The target is a putative transferase from Pseudomonadota, possibly just one domain of it, and the binder is an 80-residue minibinder.

Target sequence: MHVTHKSSYNPDGNPLTIGEDVTVGHKVMLHGCTIGNRVLVGMGSILLDGAIVEDDVMIGAGSLVPQNKRLESGYLYLGSPVKQIRPLSDEEEGWVTLFRE

Starting binder: EDRMFSIETVKALLFIPVGADLSFDENGEFKLSSVDGVASEEQLELIRRLLREEGLDRMRENDKRISSRAVRRIFRHFFQ

Predicted complex (target, then binder):
Amino acid sequence: MHVTHKSSYNPDGNPLTIGEDVTVGHKVMLHGCTIGNRVLVGMGSILLDGAIVEDDVMIGAGSLVPQNKRLESGYLYLGSPVKQIRPLSDEEEGWVTLFRE
Amino acid sequence: EDRMFSIETVKALLFIPVGADLSFDENGEFKLSSVDGVASEEQLELIRRLLREEGLDRMRENDKRISSRAVRRIFRHFFQ
Repeated sequence: MHVTHKSSYNPDGNPLTIGEDVTVGHKVMLHGCTIGNRVLVGMGSILLDGAIVEDDVMIGAGSLVPQNKRLESGYLYLGSPVKQIRPLSDEEEGWVTLFRE
Repeated sequence: EDRMFSIETVKALLFIPVGADLSFDENGEFKLSSVDGVASEEQLELIRRLLREEGLDRMRENDKRISSRAVRRIFRHFFQ
């Protein structure tokens, strides 16, 4: 799933909000979390209630973002549970346009 | 607009979003495997087919590059 427009879902309790230019791979599970702009969520990842994903974040395939975890802008996160791996390169920040086209 | 990605970039484009590990043996033949079972064997075989269409197995080591068009073809099967 690629989201070019902001969207939100509000199941009772924890709303799910997703910003612009968010790319979500197959088999991703999103629960009441907040996702900013220009985010890539790799295949098979799970984002739990209260997680906050700031703008310009990549979450690698098969990752688990725990409840209430905040992922800082500009970084690659990977793992179950996720760890902050490294800053995104300028090239990687441009990957959102690759998926949009 | 087509751009050419280095092999290191292609490895990252397969690993991070898809969970596919691309490597090369001593003969220059590529191997593709699933990290933690995220990508299915069917998905891996599709990627292998597309990479062979690009001629990756016939490129010189220092000349291995994949077009952005080819990468988008691969990703359409996993994100849309």

The site spans the target's strands and loops around T23 to H26, L40, M43, A61 and L76, and a helix carrying E91, W95, L98 and F99. All structures and binding outcomes here come from computation, not measurement.

Edits are always to the binder. Each variant is built on and compared with the best design so far, and its edits are carried forward only if it does better.

## Variant 1

What do R3W, I16R, F75L and F78M do together? R3 grazes the target's E91, I16 rests on its L76 and W95, and F75 and F78 meet its F99 and M43. The backbones of I16 and F78 also hydrogen-bond to target A61 and H26.

Result: The set is predicted to be highly damaging, and no reliable pose emerges. Putting a charge into the nonpolar surroundings of I16 may contribute.

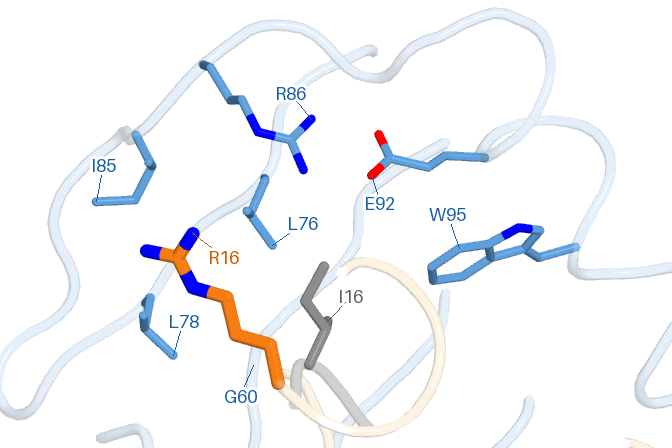
I16R, laid onto the earlier design's pose, is shown near target L76, R86 and W95, with the old side chain gray, the new one orange and target residues blue. Throughout, dashed lines are the polar contacts of just the one model drawn; the discussion ignores those that don't recur across predictions.

## Variant 2

How do A12N, L13H, F75E and F78L fare? A12 and L13 lie against the target's W95, L13 also reaches its L98, and F75 and F78 cover its F99 and M43.

Result: They are predicted to impair binding severely, leaving the binder's position uncertain. Several nonpolar side chains turn polar or charged, which probably suits this greasy surface poorly.

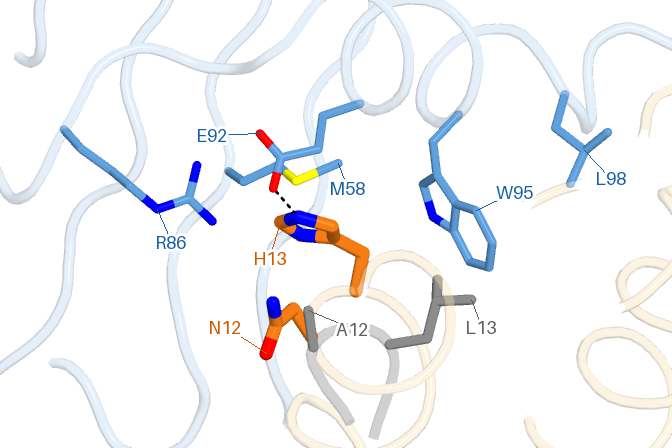
L13H and A12N are shown with target E92, W95 and L98.

## Variant 3

What follows from L13Y, V38H and Q80S? L13 contacts the target's W95 and L98, V38 sits on its M43, and Q80 brushes its M1, H2 and H26.

Result: This variant is predicted to bind more weakly, with no dependable pose. Larger, more polar rings at 13 and 38 may fit badly.

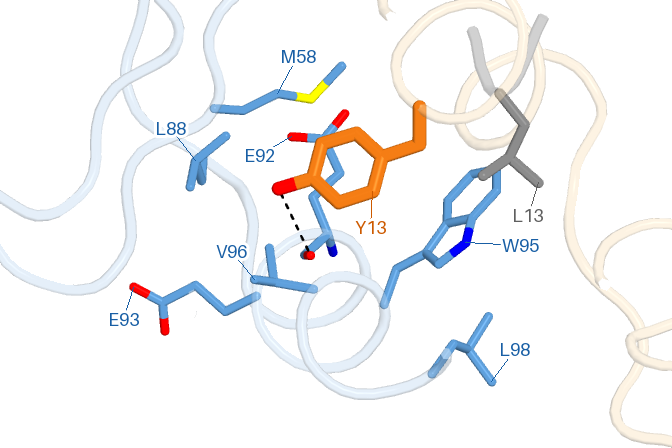
L13Y is shown with target M58, W95 and L98.

## Variant 4

What about the smaller side chains of R3A, I16V and Q43N? R3 and Q43 only skim the target's E91 and M43, while I16 nestles against its L76 and W95.

Result: The combination is predicted to be very harmful, and the binder cannot be placed reliably. I16V is a plausible cause, since it shortens the most engaged of these residues.

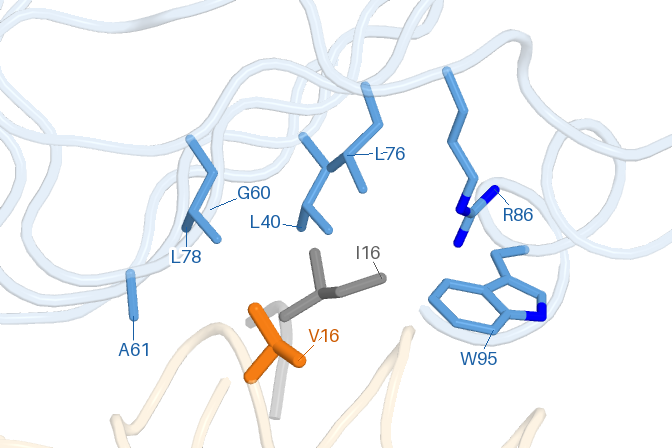
I16V, laid onto the earlier design's pose, is shown with target A61, L76 and W95.

## Variant 5

How does the design respond to R3K, R72H and F78S? R3 grazes the target's E91, R72 lies on its L98 and forms a salt bridge with its E101, and F78 covers its M43.

Result: The edits are predicted to be deleterious, and the pose is unresolved. Histidine is shorter than arginine and mostly uncharged, and serine offers little to a methionine, so either could matter.

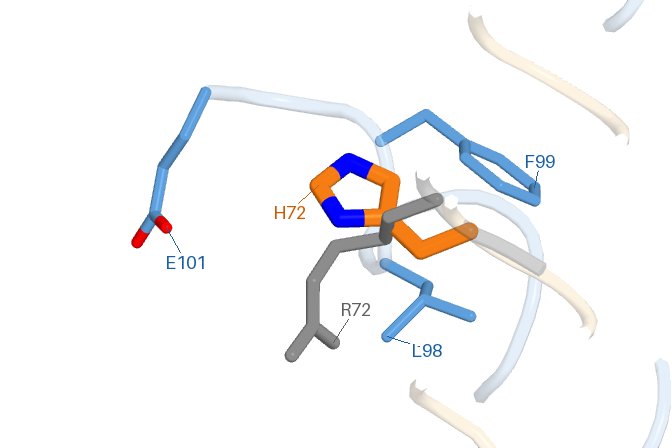
R72H is shown with target L98, F99 and E101.

## Variant 6

What happens with A12P, I16W, F78H and Q80N? A12 and I16 share the target's W95, I16 also meets its L76, F78 rests on its M43, and Q80 skims its M1, H2 and H26.

Result: The variant is predicted to bind far more weakly, without a trustworthy pose. Proline may distort the first helix, and tryptophan may crowd position 16.

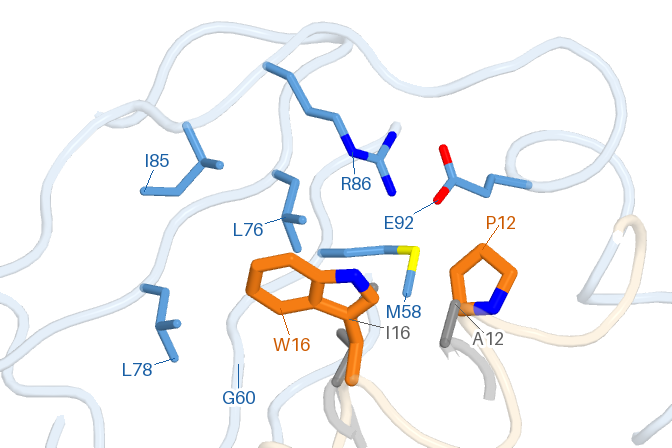
I16W and A12P are shown with target M58, L76, R86 and E92.

## Variant 7

What do T9R, A12M and F75K bring? T9 hydrogen-bonds to the target's E91, A12 touches its W95, and F75 lies against its F99.

Result: They are predicted to impair binding. R9 forms a salt bridge with target E91, M12 stays on W95, and K75 hydrogen-bonds to the backbone of F99 and E101. However, binder R72 no longer lies against target L98 and E101, and binder F79 leaves L40. The new polar bonds may not repay the lost packing and aromatic ring.

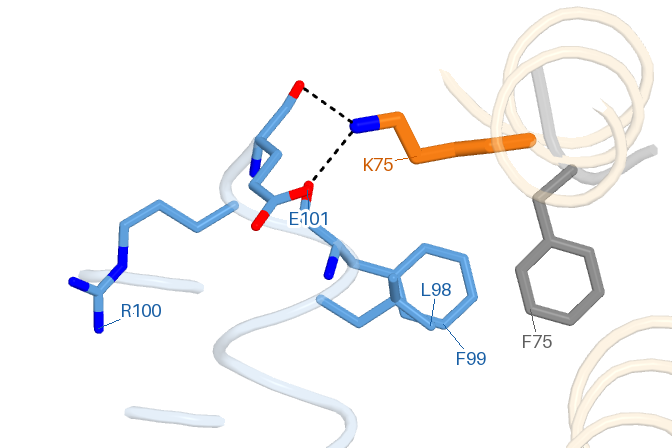
F75K is shown with target L98, F99 and E101.

## Variant 8

Where do R3E, F5L, A12W and F78E lead? R3 is marginally in touch with the target's E91, while F5, A12 and F78 contact its L98, W95 and M43, respectively.

Result: The set is predicted to be harmful, and no clear pose is found. An acid near target E91 and another against nonpolar M43 are both plausible liabilities.

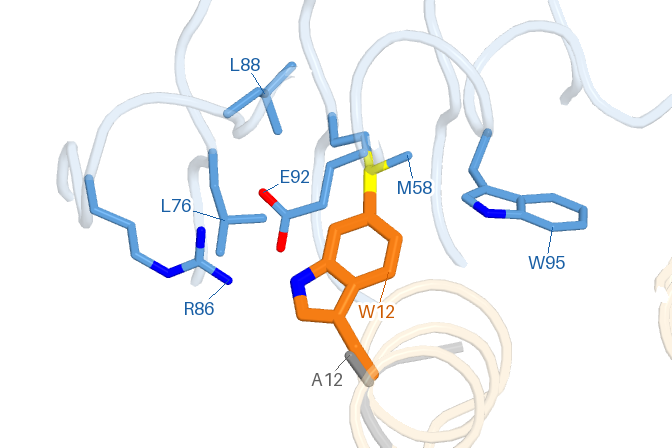
A12W is shown with target R86, E92 and W95.

## Variant 9

What is the effect of A12R, L13G and P17L? A12 and L13 flank the target's W95, and L13 also touches its L98. P17 sits on target L40 and shares a backbone hydrogen bond with M43.

Result: These edits are predicted to be strongly beneficial, and all three are carried forward. R12 forms salt bridges with target E91 and E92 and lies along W95, despite the like charge of nearby R86. L17 keeps the backbone bond and reaches target L40, M58, W95 and F99, while G13 hardly contacts W95.

Leucine probably fills a hydrophobic hollow that proline could not, and glycine may leave it room. The edits arrive together, so the credit cannot be divided.

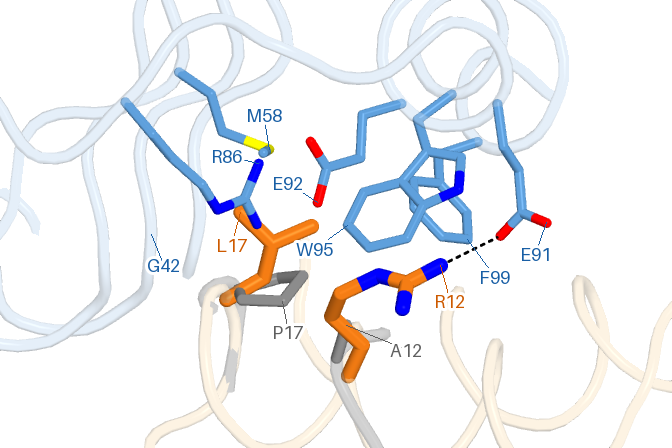
P17L and A12R are shown with target M58, E91, E92, W95 and F99.

## Variant 10

How do R72K, F78W and F79I compare? R72 lies along the target's L98 and E101, F78 covers its M43, and F79 touches its T23, G25 and F99.

Result: The trio is predicted to be very damaging. W78 keeps the same partners, but K72 trades target E101 for F99, and I79 loses G25. Binder R12 and I16 also come off target W95, suggesting that the disturbance spreads to the first helix.

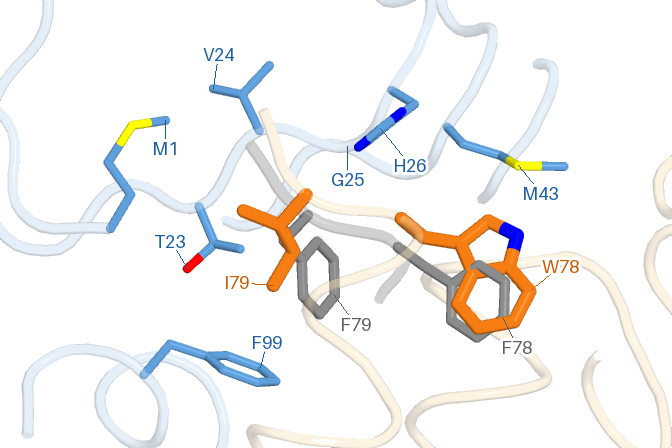
F79I and F78W are shown with target T23, G25, M43 and F99.

## Variant 11

What comes of T9L, I16V and F79L? T9 hydrogen-bonds to the target's E91, I16 contacts its M58, L76 and W95, and F79 meets its T23, G25 and F99, with a backbone bond to H26.

Result: This variant is predicted to bind much more weakly. L9 gains target W95 but cannot make the threonine's hydrogen bond. V16 retains only its backbone bond to target A61, and L79 loses G25 and H26. With binder L17 also leaving W95 and F99, the hydrophobic center appears underfilled.

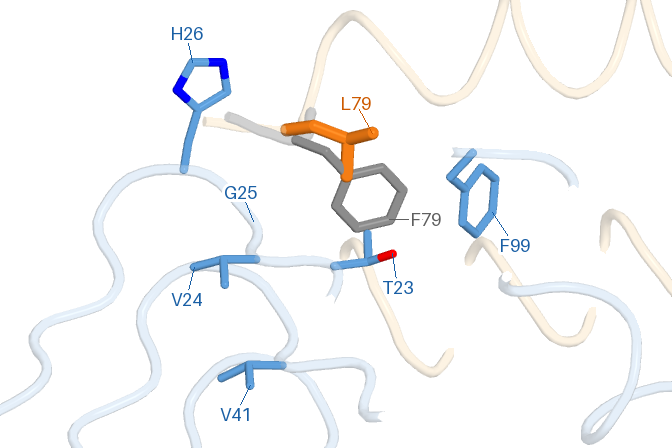
F79L is shown with target T23, G25, H26 and F99.

## Variant 12

What changes with L17V, F75Y and Q80V? L17 spans the target's L40, M58, W95 and F99, and F75 also meets F99. Q80 lies by target M1, G25 and H26, with backbone bonds to M1 and V24.

Result: The edits are predicted to be highly deleterious. Y75 and V80 keep similar contacts, but V17 loses target M58, W95 and F99, and binder R12 loses its bridge to E92. Valine is probably too short for position 17.

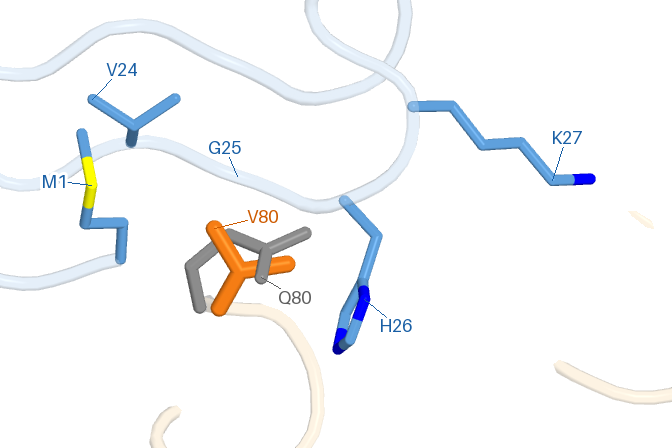
Q80V is shown with target M1, V24, G25 and H26.

## Variant 13

What of F5L, R12L, F79L and Q80R? F5 rests on the target's L98, and R12 bridges to its E91 and E92. F79 covers target T23, G25 and F99, with Q80 against M1, G25 and H26.

Result: Together they are predicted to impair binding. L5 scarcely reaches target L98, and L12 touches the glutamates without pairing with their charges. L79 and R80 both lose target G25, and R80 also leaves H26. Lost charge pairing and thinner packing probably both count.

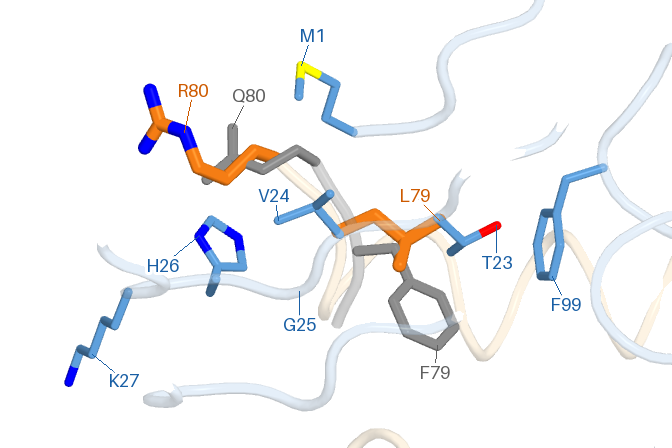
Q80R and F79L are shown with target M1, T23, G25 and H26.

## Variant 14

How do R12K, G19A and F78H play out? R12 pairs with the target's E91 and E92 and touches its W95, G19 grazes its A61, and F78 lies on its M43.

Result: The variant is predicted to bind far more weakly, and its placement is uncertain. Lysine keeps the charge but may not match arginine's reach. A more polar ring at 78 or crowding at 19 could equally be responsible.

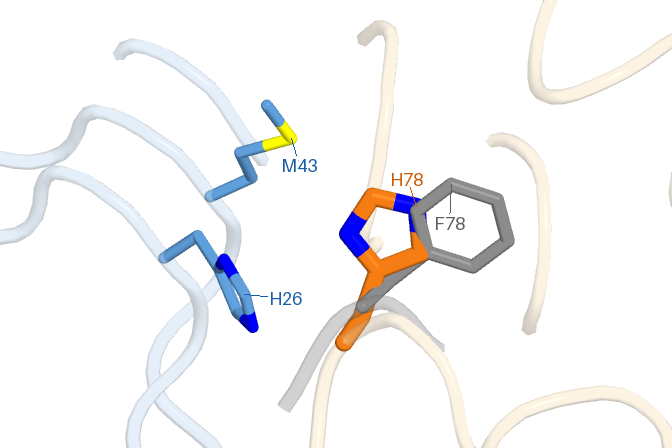
F78H is shown with target H26 and M43.

## Variant 15

What do G13L, L17Y, F75V and F79S do? G13 skims the target's W95, L17 sits among its L40, M58, W95 and F99, F75 meets its F99, and F79 covers its T23, G25 and F99.

Result: They are predicted to be severely damaging. L13 reaches target W95 and F99, and V75 stays on F99, but S79 keeps only its backbone bond to H26. Y17 points toward target T23, G25, V41 and G42, abandoning M58, W95 and F99. It seems to take over the space F79 vacates at the expense of its own.

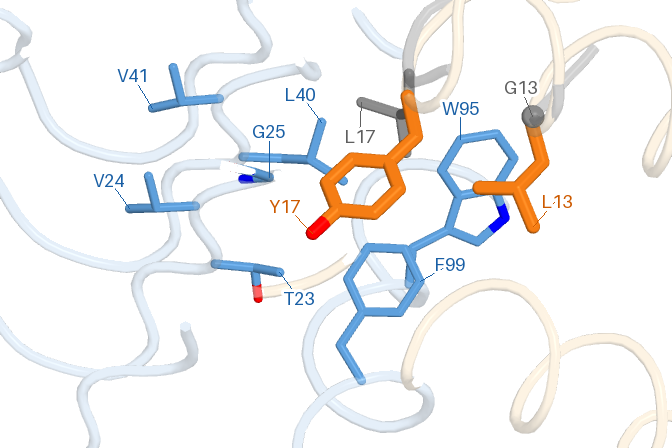
L17Y and G13L are shown with target T23, G25, L40, W95 and F99.

## Variant 16

How do L17I, V38L and F79Y fare? L17 contacts the target's L40, M58, W95 and F99, and V38 its A61 and G62. F79 touches target T23, G25 and F99 and bonds through its backbone to H26.

Result: The set is predicted to be very harmful. L38 keeps its partners, but I17 loses target M58 and W95, and Y79 gains H2 while losing G25 and the H26 bond. Isoleucine branches closer to the backbone than leucine, so shape as well as greasiness may matter at 17.

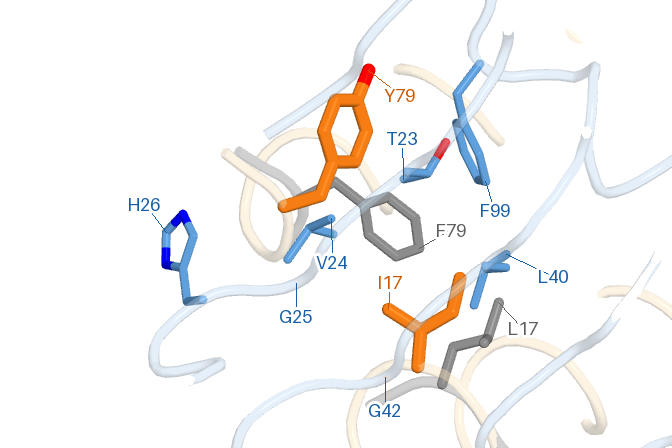
F79Y and L17I are shown with target T23, G25, H26, L40 and F99.

## Variant 17

What follows from V18L, Q43D, M59A and H77P? V18 and Q43 both touch the target's M43, H77 has a backbone hydrogen bond with its H26, and M59 makes no lasting target contact.

Result: The variant is predicted to bind more tightly, and all four edits are carried forward. D43 forms a salt bridge with target K27, L18 stays on M43, and binder V38 returns to M43. P77 gives up the H26 bond, and A59 stays clear of the target. The new charge pair and fuller cover of target M43 may explain the gain, though neither is tested alone.

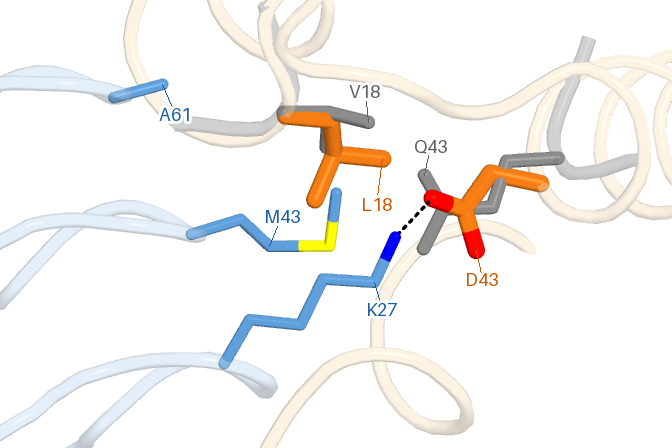
V18L and Q43D are shown with target K27, M43 and A61.

## Variant 18

What happens with L17M, K64E and F75L? L17 now sits against the target's L40, M58 and W95, F75 rests on its F99, and K64 has no persistent target contact.

Result: These edits are predicted to be strongly deleterious. M17 loses target M58, L75 still touches F99, and E64 remains off the interface. Binder V71 also leaves target L98. Looser packing may contribute, but such modest contact changes do not explain so large a drop.

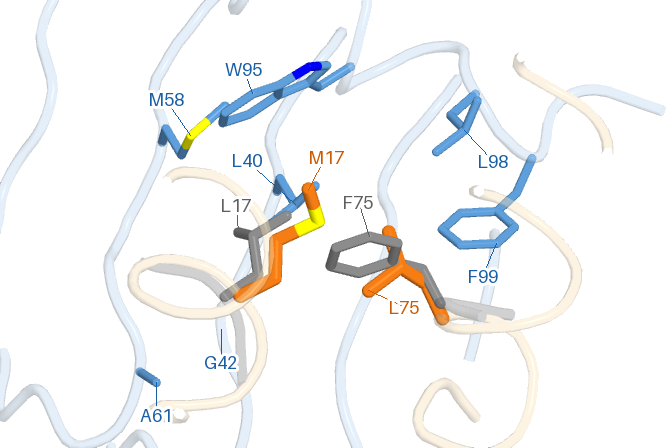
L17M and F75L are shown with target L40, M58, W95 and F99.

## The final design

The overall best is variant 17, which carries A12R, L13G, P17L, V18L, Q43D, M59A and H77P. It is predicted to bind far more tightly than the starting design, with a confidently modelled interface.

Final binder: EDRMFSIETVKRGLFILLGADLSFDENGEFKLSSVDGVASEEDLELIRRLLREEGLDRARENDKRISSRAVRRIFRPFFQ

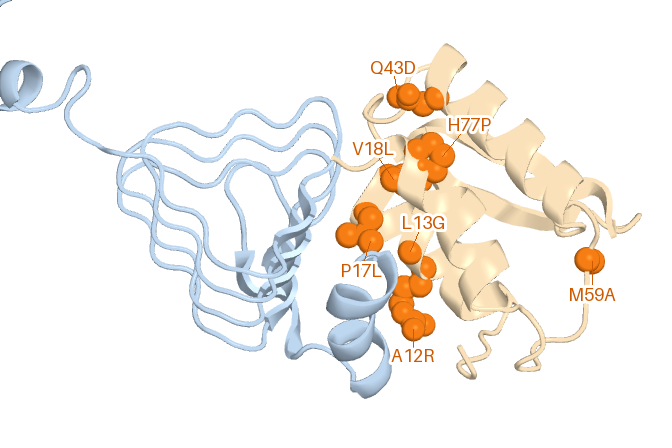
The whole final complex is shown with the target pale blue, the binder pale orange and the side chains that differ from the start as orange spheres.

## What this target wants

The predictions favor a hydrophobic center, with binder I16 and L17 against the target's L40, M58, L76 and W95 and their backbones bonded to its A61 and M43. Around it, they favor phenylalanines: F5 on target L98, F75 on F99, F78 on M43 and F79 across T23 to G25. Binder L18 and V38 add nonpolar cover for target M43, and position 13 can be as small as glycine.

At the rim, they favor complementary polar groups: binder T9 with target E91, R12 with E91 and E92, D43 with K27, and R76 with E101.

They disfavor shortening I16, reshaping L17, replacing the phenylalanines or R12, and putting charges on the nonpolar patches. Even conservative swaps appear in variants predicted to bind much more weakly. Because every variant combines several edits, these preferences are inferences from the overall pattern.